Mutations in an antibody Fv modelled against a DUF370 domain-containing protein

The target is a DUF370 domain-containing protein from a Bacillota bacterium.

Target sequence: MFLHIGQEESILMKDIVAIIDIKAEKTSVYTREFLRTAAEEGFVKGEPEKPKSFVVTNNRIYLSPISASTLKKRVSDFLNL

Starting Fv, numbered sequentially along each chain: VH: EVQLQESGAELVRPGTSVKMSCKAAGYTGIFYEIGWVKQRPGHGLEWIGDIIPGIGITNYNEKFKGKATLTADTSSSTAYMQLSSLTSEDSALYYCARLRLRRRKPKAYWGQGTLVTVSA VL: DIVMTQSPASLSASVGETVTITCRASENVGRFLTWYQQKQGKSPQLLVYNREIDVEGVPSRFSGSGSGTQFSLKINSLQPEDFGSYYCQHPFKVPKTFGTGTKLEIK

In silico complex, binder last:
Amino acid sequence: MFLHIGQEESILMKDIVAIIDIKAEKTSVYTREFLRTAAEEGFVKGEPEKPKSFVVTNNRIYLSPISASTLKKRVSDFLNL
Amino acid sequence: EVQLQESGAELVRPGTSVKMSCKAAGYTGIFYEIGWVKQRPGHGLEWIGDIIPGIGITNYNEKFKGKATLTADTSSSTAYMQLSSLTSEDSALYYCARLRLRRRKPKAYWGQGTLVTVSA
Amino acid sequence: DIVMTQSPASLSASVGETVTITCRASENVGRFLTWYQQKQGKSPQLLVYNREIDVEGVPSRFSGSGSGTQFSLKINSLQPEDFGSYYCQHPFKVPKTFGTGTKLEIK
């Protein structure tokens, strides 16, 4: 079961820990330090020109040009929630 | 070790633009947050903004929006800052800086500074 | 914007003395307060990260404390190489403003 996150990238829905609005990087020092650390350690994938969200999995963070609200809705619709 | 090498001093005229560079020497591939800082005598340190090329995010101090434009080229490990519509207020020393977390023990790297002189 | 005010603006002290420099934030920044040292003609150097976190290569005589809106940098047993300017900065939110600065002169 896959969630398409743009840039021809798909993620197993069972592996998703969180879907976070990219604006949290700008408004949350905790999120900013988390993303900086993850990028330094090589856990970030994706280089969209205008990232709108990031998707946290067990072993990697994916940048997506698709908004967090849209991705969450797609997951919710698939699970009939 | 990572060293930040900034481009050389600039003598420029009012109303023009200047683009300076910050290369992460000894670093290959993606580099992390690069911050930019302005220093004028008598004005201390001013934070301009930062860019995180690995995740495609740029943050600006509102005071510098429209004045400064931050970009990066990850293939060359180089960050850039362009200053537009230059005035005498833009004459300053400009630093780039990077913070690195090494097993939760941070270390900062600063460039040597790019001196910009705006002269009529 | 969060205004960062340092005190004192300048300070003279002798080698071997202990000094304390303060930084006041106009808003609560939690633990997110960083200290830099800048020697004349040199780039700034990180001394203390996020209030109290040890920085690689910094002598143990430098220590940070405080929280919220009031922070201090303590320098025990001043050495000749400690003279210069000291700046606080918060990375708490954009803009990540610097403090007004403290110039430390060795008597």

Nothing here is measured; all structures and effects on binding are computational predictions.

Relative to the starting design, heavy-chain T58I + light-chain K96L is predicted to favor complex formation. Light-chain Lys96, in CDR-L3, holds a positive charge near target Arg32, whereas leucine is neutral and only grazes it. In CDR-H2, position 58 gives up a backbone hydrogen bond to target Lys26, while heavy-chain Asp50 gains a salt bridge to target Arg36. Relief of repulsion is a plausible cause, although the mutations are not separated. This mutant becomes the running best.

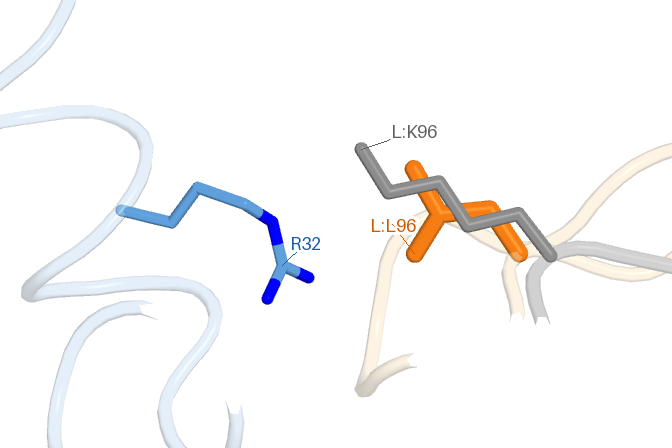
Light-chain K96L beside target Arg32, with the old side chain in gray, the new one in orange and the target in blue. In every panel, a dashed line is a polar contact in that particular model; the text goes by what most predictions agree on, which may be fewer bonds.

Heavy-chain N59W + R98Y is predicted to be strongly unfavorable for binding. In the running best, Asn59 of CDR-H2 hydrogen-bonds to target Glu25, and Arg98 of CDR-H3 forms a salt bridge with target Glu40. Bulky aromatics may suit neither polar site, but the mutant cannot be placed reliably, so its contacts are unknown.

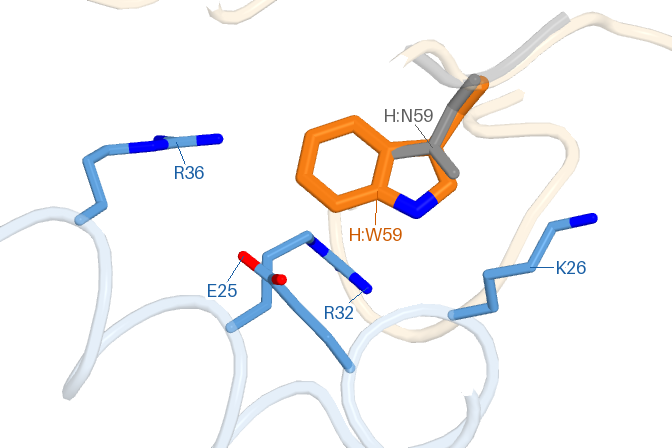
Heavy-chain N59W with target Glu25, Lys26, Arg32 and Arg36.

Heavy-chain L101I + light-chain F32L yields a binder expected to grip the target less firmly than the running best. Leu101, in CDR-H3, lies against target Glu33 and makes a backbone hydrogen bond to Glu40; Phe32, in CDR-L1, covers target Val29 and Tyr30. Leucine would offer that helical patch less surface than a ring, though the mutant's position is too uncertain to confirm this.

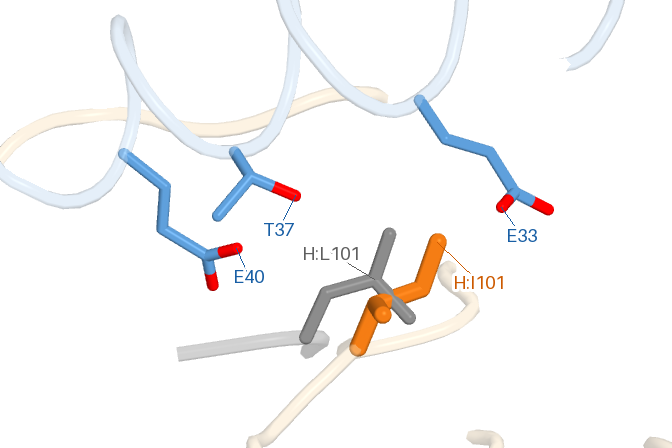
Heavy-chain L101I with target Glu33, Thr37 and Glu40.

The sequence containing heavy-chain G54Y + I55P binds more loosely in the prediction. In CDR-H2, the tyrosine rests on target Glu47, which glycine only brushes. Proline keeps the isoleucine's contact with target Leu63 but exchanges Leu35 for Val44 and Glu47. The salt bridge from heavy-chain Asp50 to target Arg36 disappears, perhaps because the stiffened loop sits differently.

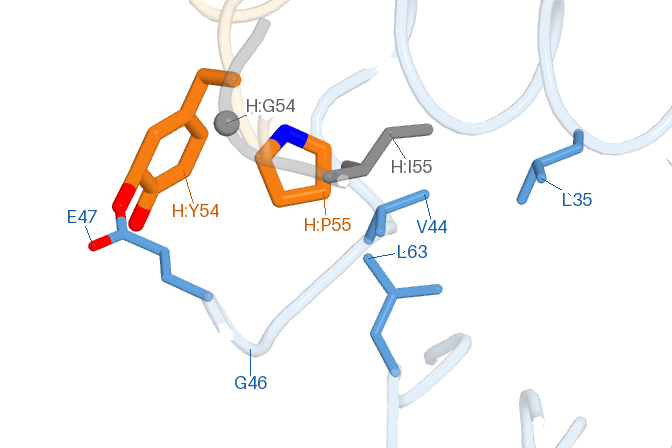
Heavy-chain G54Y + I55P with target Leu35, Val44, Gly46, Glu47 and Leu63.

Set against the running best, light-chain F32L + V94P is computed to underperform it by a wide margin. Besides removing the ring from target Val29 and Tyr30, it alters CDR-L3 Val94, which leans on target Lys26 and shares a main-chain hydrogen bond with it. Proline has no amide hydrogen and might disrupt that pairing, but no dependable model of the complex emerges.

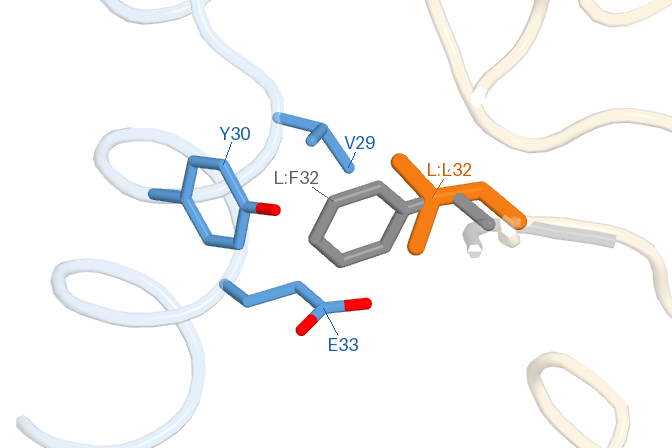
Light-chain F32L with target Val29, Tyr30 and Glu33.

Relative to the running best, heavy-chain L99P is predicted to favor complex formation. This CDR-H3 leucine just reaches target Glu40, and proline makes no lasting contact. Heavy-chain Arg102 loses a salt bridge to target Glu41, and light-chain Asn50 a hydrogen bond to target Glu33. The contacts do not explain the gain; proline may steady the loop. L99P is carried forward.

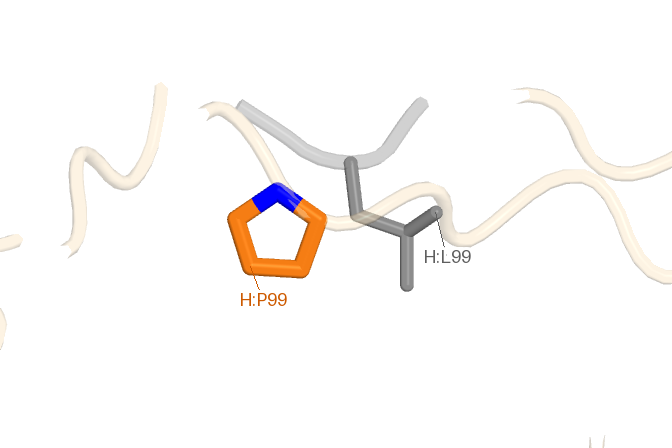
Heavy-chain L99P, with no target residue near enough to draw.

Heavy-chain L101V + light-chain R31M is predicted to be unfavorable for binding. Leu101 now lies against target Arg36, a contact the shorter valine loses. Light-chain position 31 stays clear of the target as either residue, so the cost cannot be assigned to one mutation.

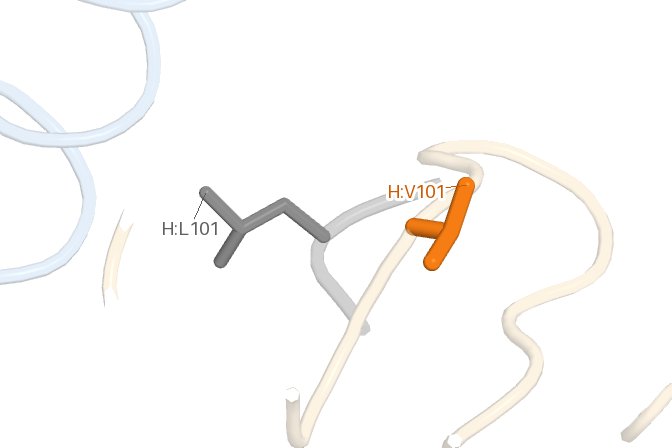
Heavy-chain L101V, with the old binder overlaid on the new pose and no target residue in range.

Heavy-chain R103H yields a binder expected to grip about as firmly as the running best. Neither residue engages the target consistently, suggesting that this CDR-H3 charge matters little. Arginine is retained.

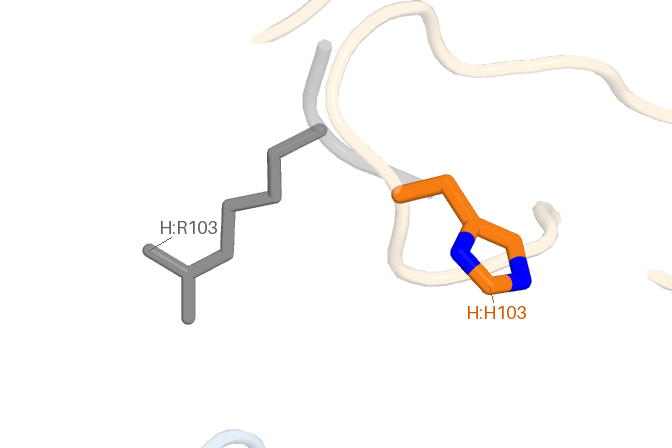
Heavy-chain R103H, with the old binder overlaid on the new pose and no target residue in range.

The sequence containing heavy-chain R98Y + light-chain K93Q is modelled to bind far more loosely. Tyrosine cannot replace the ion pair between Arg98 and target Glu40, and glutamine loses the contact of Lys93 with target Thr27. The Fv shifts: heavy-chain Phe31 meets target Glu25, Leu35 and Arg36, while heavy-chain Asp50 and Ile52 leave Arg36. The new aromatic contacts apparently do not compensate.

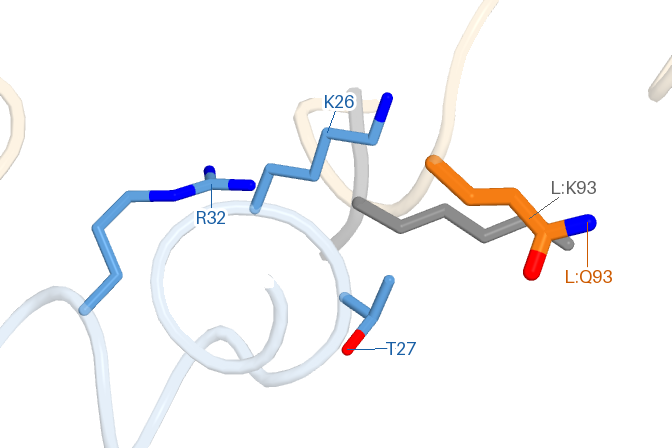
Light-chain K93Q with target Lys26, Thr27 and Arg32.

Heavy-chain L101T is computed to outperform the running best. Like valine, threonine gives up the leucine's contact with target Arg36. Here, however, heavy-chain Arg102 gains a salt bridge to target Glu40, even as heavy-chain Glu33 comes near that same negative charge. A small polar residue may suit this charged neighborhood and let Arg102 settle. This mutant becomes the running best.

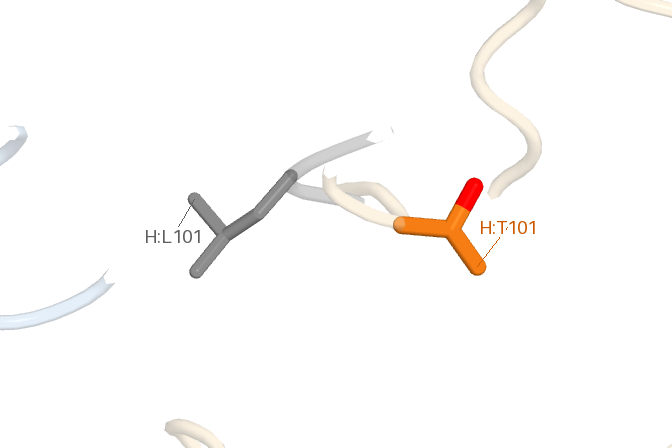
Heavy-chain L101T, with the old binder overlaid on the new pose and no target residue in range.

Relative to the running best, heavy-chain N59Q + R98H is predicted to disfavor complex formation strongly. The longer glutamine trades the hydrogen bond to target Glu25 for contact with Lys26. Histidine, short and mostly neutral, loses the salt bridge to target Glu40, and heavy-chain Arg102 lifts off target Arg36 and Thr37. Each mutant lacking Arg98 fares much worse, which implicates it, although it is never changed alone.

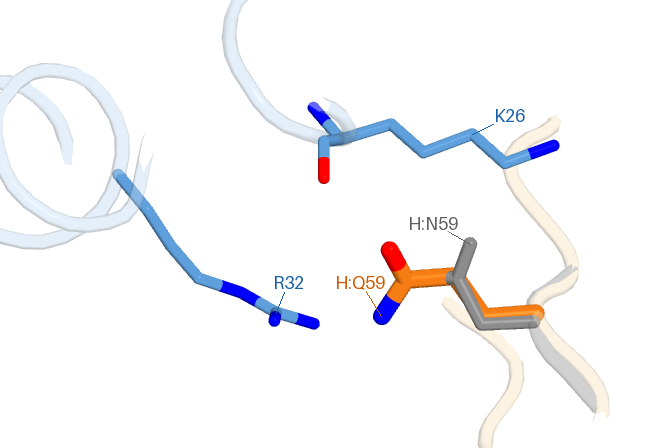
Heavy-chain N59Q with target Lys26 and Arg32, the old binder overlaid on the new pose.

Heavy-chain R102I is predicted to be strongly unfavorable for binding. The arginine lies along the target helix over Arg36 and Thr37, forming salt bridges with Glu33 and Glu40. Isoleucine manages only a backbone hydrogen bond to Glu40, and a new hydrogen bond from light-chain Tyr49 to target Glu33 does not make up the difference. Both reach and charge appear important.

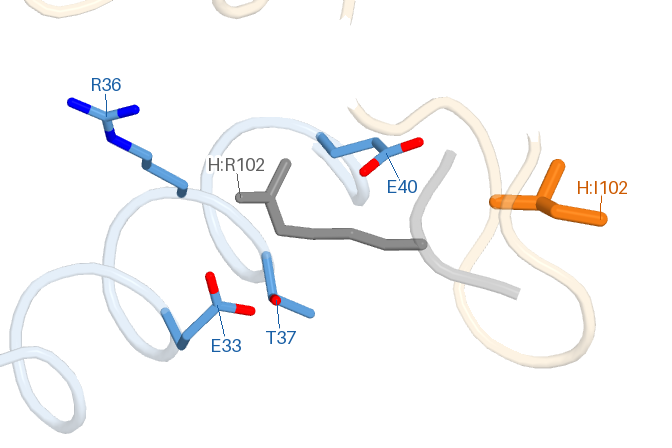
Heavy-chain R102I with target Glu33, Arg36, Thr37 and Glu40.

Light-chain V94Y + L96Y yields a binder expected to grip much less firmly than the running best. Tyr96 rests against target Arg32 and hydrogen-bonds to it, but Tyr94, though still touching target Lys26, loses the main-chain hydrogen bond. The Fv moves, and heavy-chain Arg102 parts from target Glu40. The added bulk in CDR-L3 may buy a local contact at the expense of the overall fit.

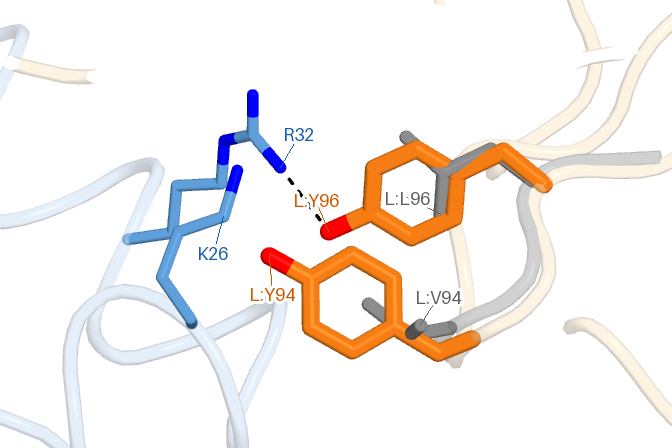
Light-chain V94Y + L96Y with target Lys26 and Arg32, the old binder overlaid on the new pose.

The sequence containing heavy-chain Y32S binds more loosely in the prediction. The CDR-H1 tyrosine lies against target Glu40, which serine scarcely reaches, and the salt bridge from heavy-chain Arg102 to Glu40 also goes. The ring may hold that glutamate in position for pairing.

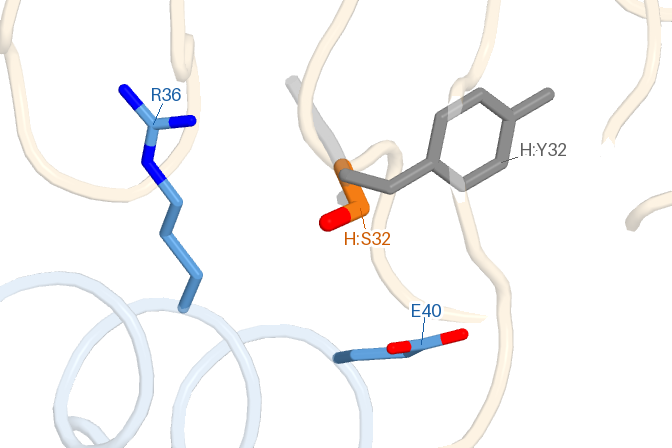
Heavy-chain Y32S with target Arg36 and Glu40.

Heavy-chain E33R is computed to fall far short of the running best. This CDR-H1 glutamate sits near target Glu40, a like charge, but also against target Arg36. Reversing its charge probably creates a worse repulsion than it relieves, though the mutant has no trustworthy placement to show it.

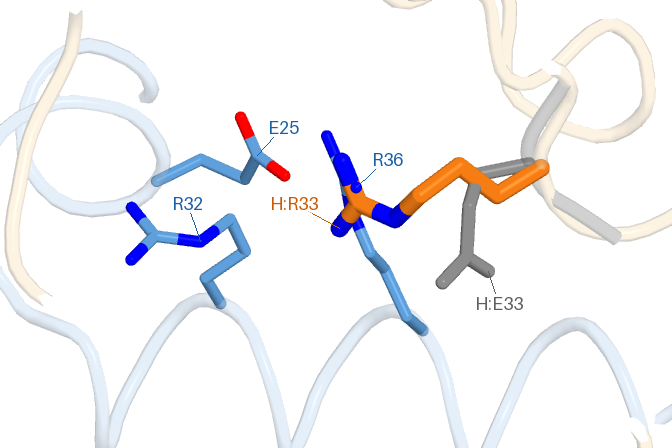
Heavy-chain E33R overlaid on the earlier design's pose, with target Glu25, Arg32 and Arg36.

Relative to the running best, heavy-chain G56K + R102K is predicted to disfavor complex formation. Lys56, like the glycine, only skims the target loop around Pro51. Lys102 touches target Glu40 and Glu41 but lacks the arginine's salt bridges. Charge alone may not substitute for the broad guanidinium group, although G56K could share the blame.

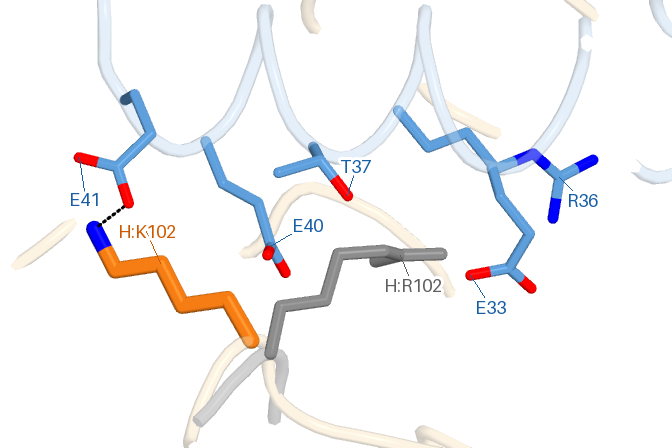
Heavy-chain R102K with target Glu33, Arg36, Thr37, Glu40 and Glu41.

Heavy-chain F31V + I52A is predicted to be favorable for binding. Position 31, in CDR-H1, has no persistent target contact either way, and in CDR-H2 alanine reduces the isoleucine's contact with target Arg36 to a light touch. The contacts offer no clear explanation, though less bulk may leave Arg36 more room among its acidic partners. Both mutations are carried forward.

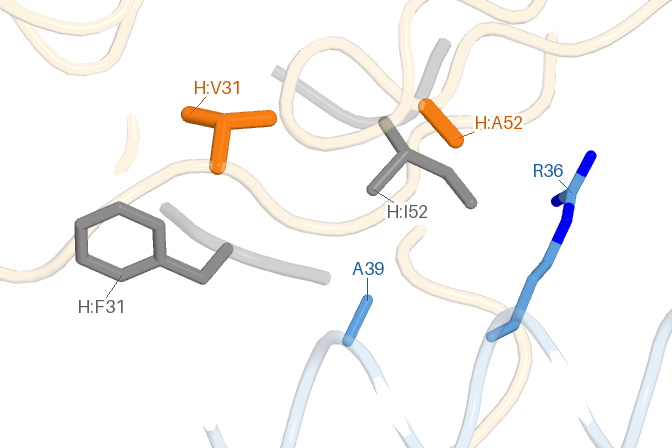
Heavy-chain F31V + I52A with target Arg36 and Ala39.

Heavy-chain D50S yields a binder expected to grip much less firmly than the running best. Short, neutral serine forfeits the salt bridge to target Arg36. Heavy-chain Ile55 also leaves target Leu35, and heavy-chain Arg102 loses its pairing with target Glu33, suggesting that Asp50 anchors more than its own site.

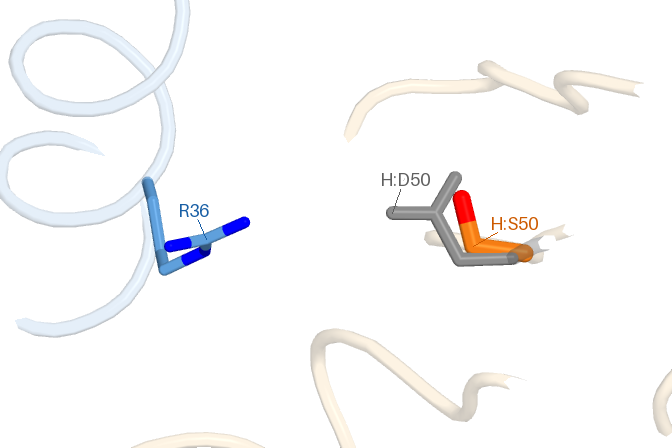
Heavy-chain D50S with target Arg36.

The best design overall carries heavy-chain F31V + I52A + T58I + L99P + L101T and light-chain K96L. It is predicted to bind far better than the starting design, with a confidently modelled interface.

Final sequence: VH: EVQLQESGAELVRPGTSVKMSCKAAGYTGIVYEIGWVKQRPGHGLEWIGDIAPGIGIINYNEKFKGKATLTADTSSSTAYMQLSSLTSEDSALYYCARPRTRRRKPKAYWGQGTLVTVSA VL: DIVMTQSPASLSASVGETVTITCRASENVGRFLTWYQQKQGKSPQLLVYNREIDVEGVPSRFSGSGSGTQFSLKINSLQPEDFGSYYCQHPFKVPLTFGTGTKLEIK

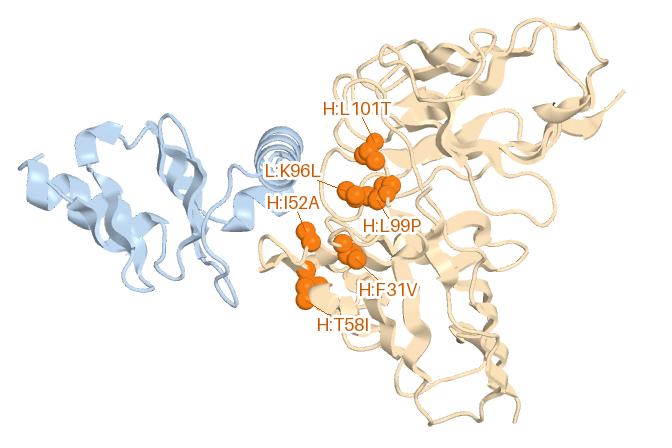
The final complex, with the target in pale blue, the Fv in pale orange and side chains that differ from the start as orange spheres.

The predictions favor a binder that matches the charges along the target helix. Target Arg36 wants the carboxylates of heavy-chain Asp50 and Glu33. Target Glu40 wants heavy-chain Arg98 and Arg102, with the ring of heavy-chain Tyr32 alongside, and target Glu33 pairs with heavy-chain Arg100 and Arg102. Toward the start of the helix, the favored design keeps heavy-chain Asn59 at target Glu25, aromatic light-chain Phe32 over target Val29 and Tyr30, and main-chain hydrogen bonds from light-chain Pro91, Phe92 and Val94 to target Arg32, Val29 and Lys26. Heavy-chain Ile55 supplies nonpolar contact with target Leu35 and Val44, as Ile57 does with target Ile22.

Around this core, the predictions favor proline at heavy-chain 99 and threonine at 101 and, on the evidence of paired mutations, smaller side chains at heavy-chain 31 and 52 and a neutral leucine at light-chain 96. They argue against removing the salt-bridging residues, placing positive charge beside target Arg32 or Arg36, and crowding CDR-L3 with further aromatic rings.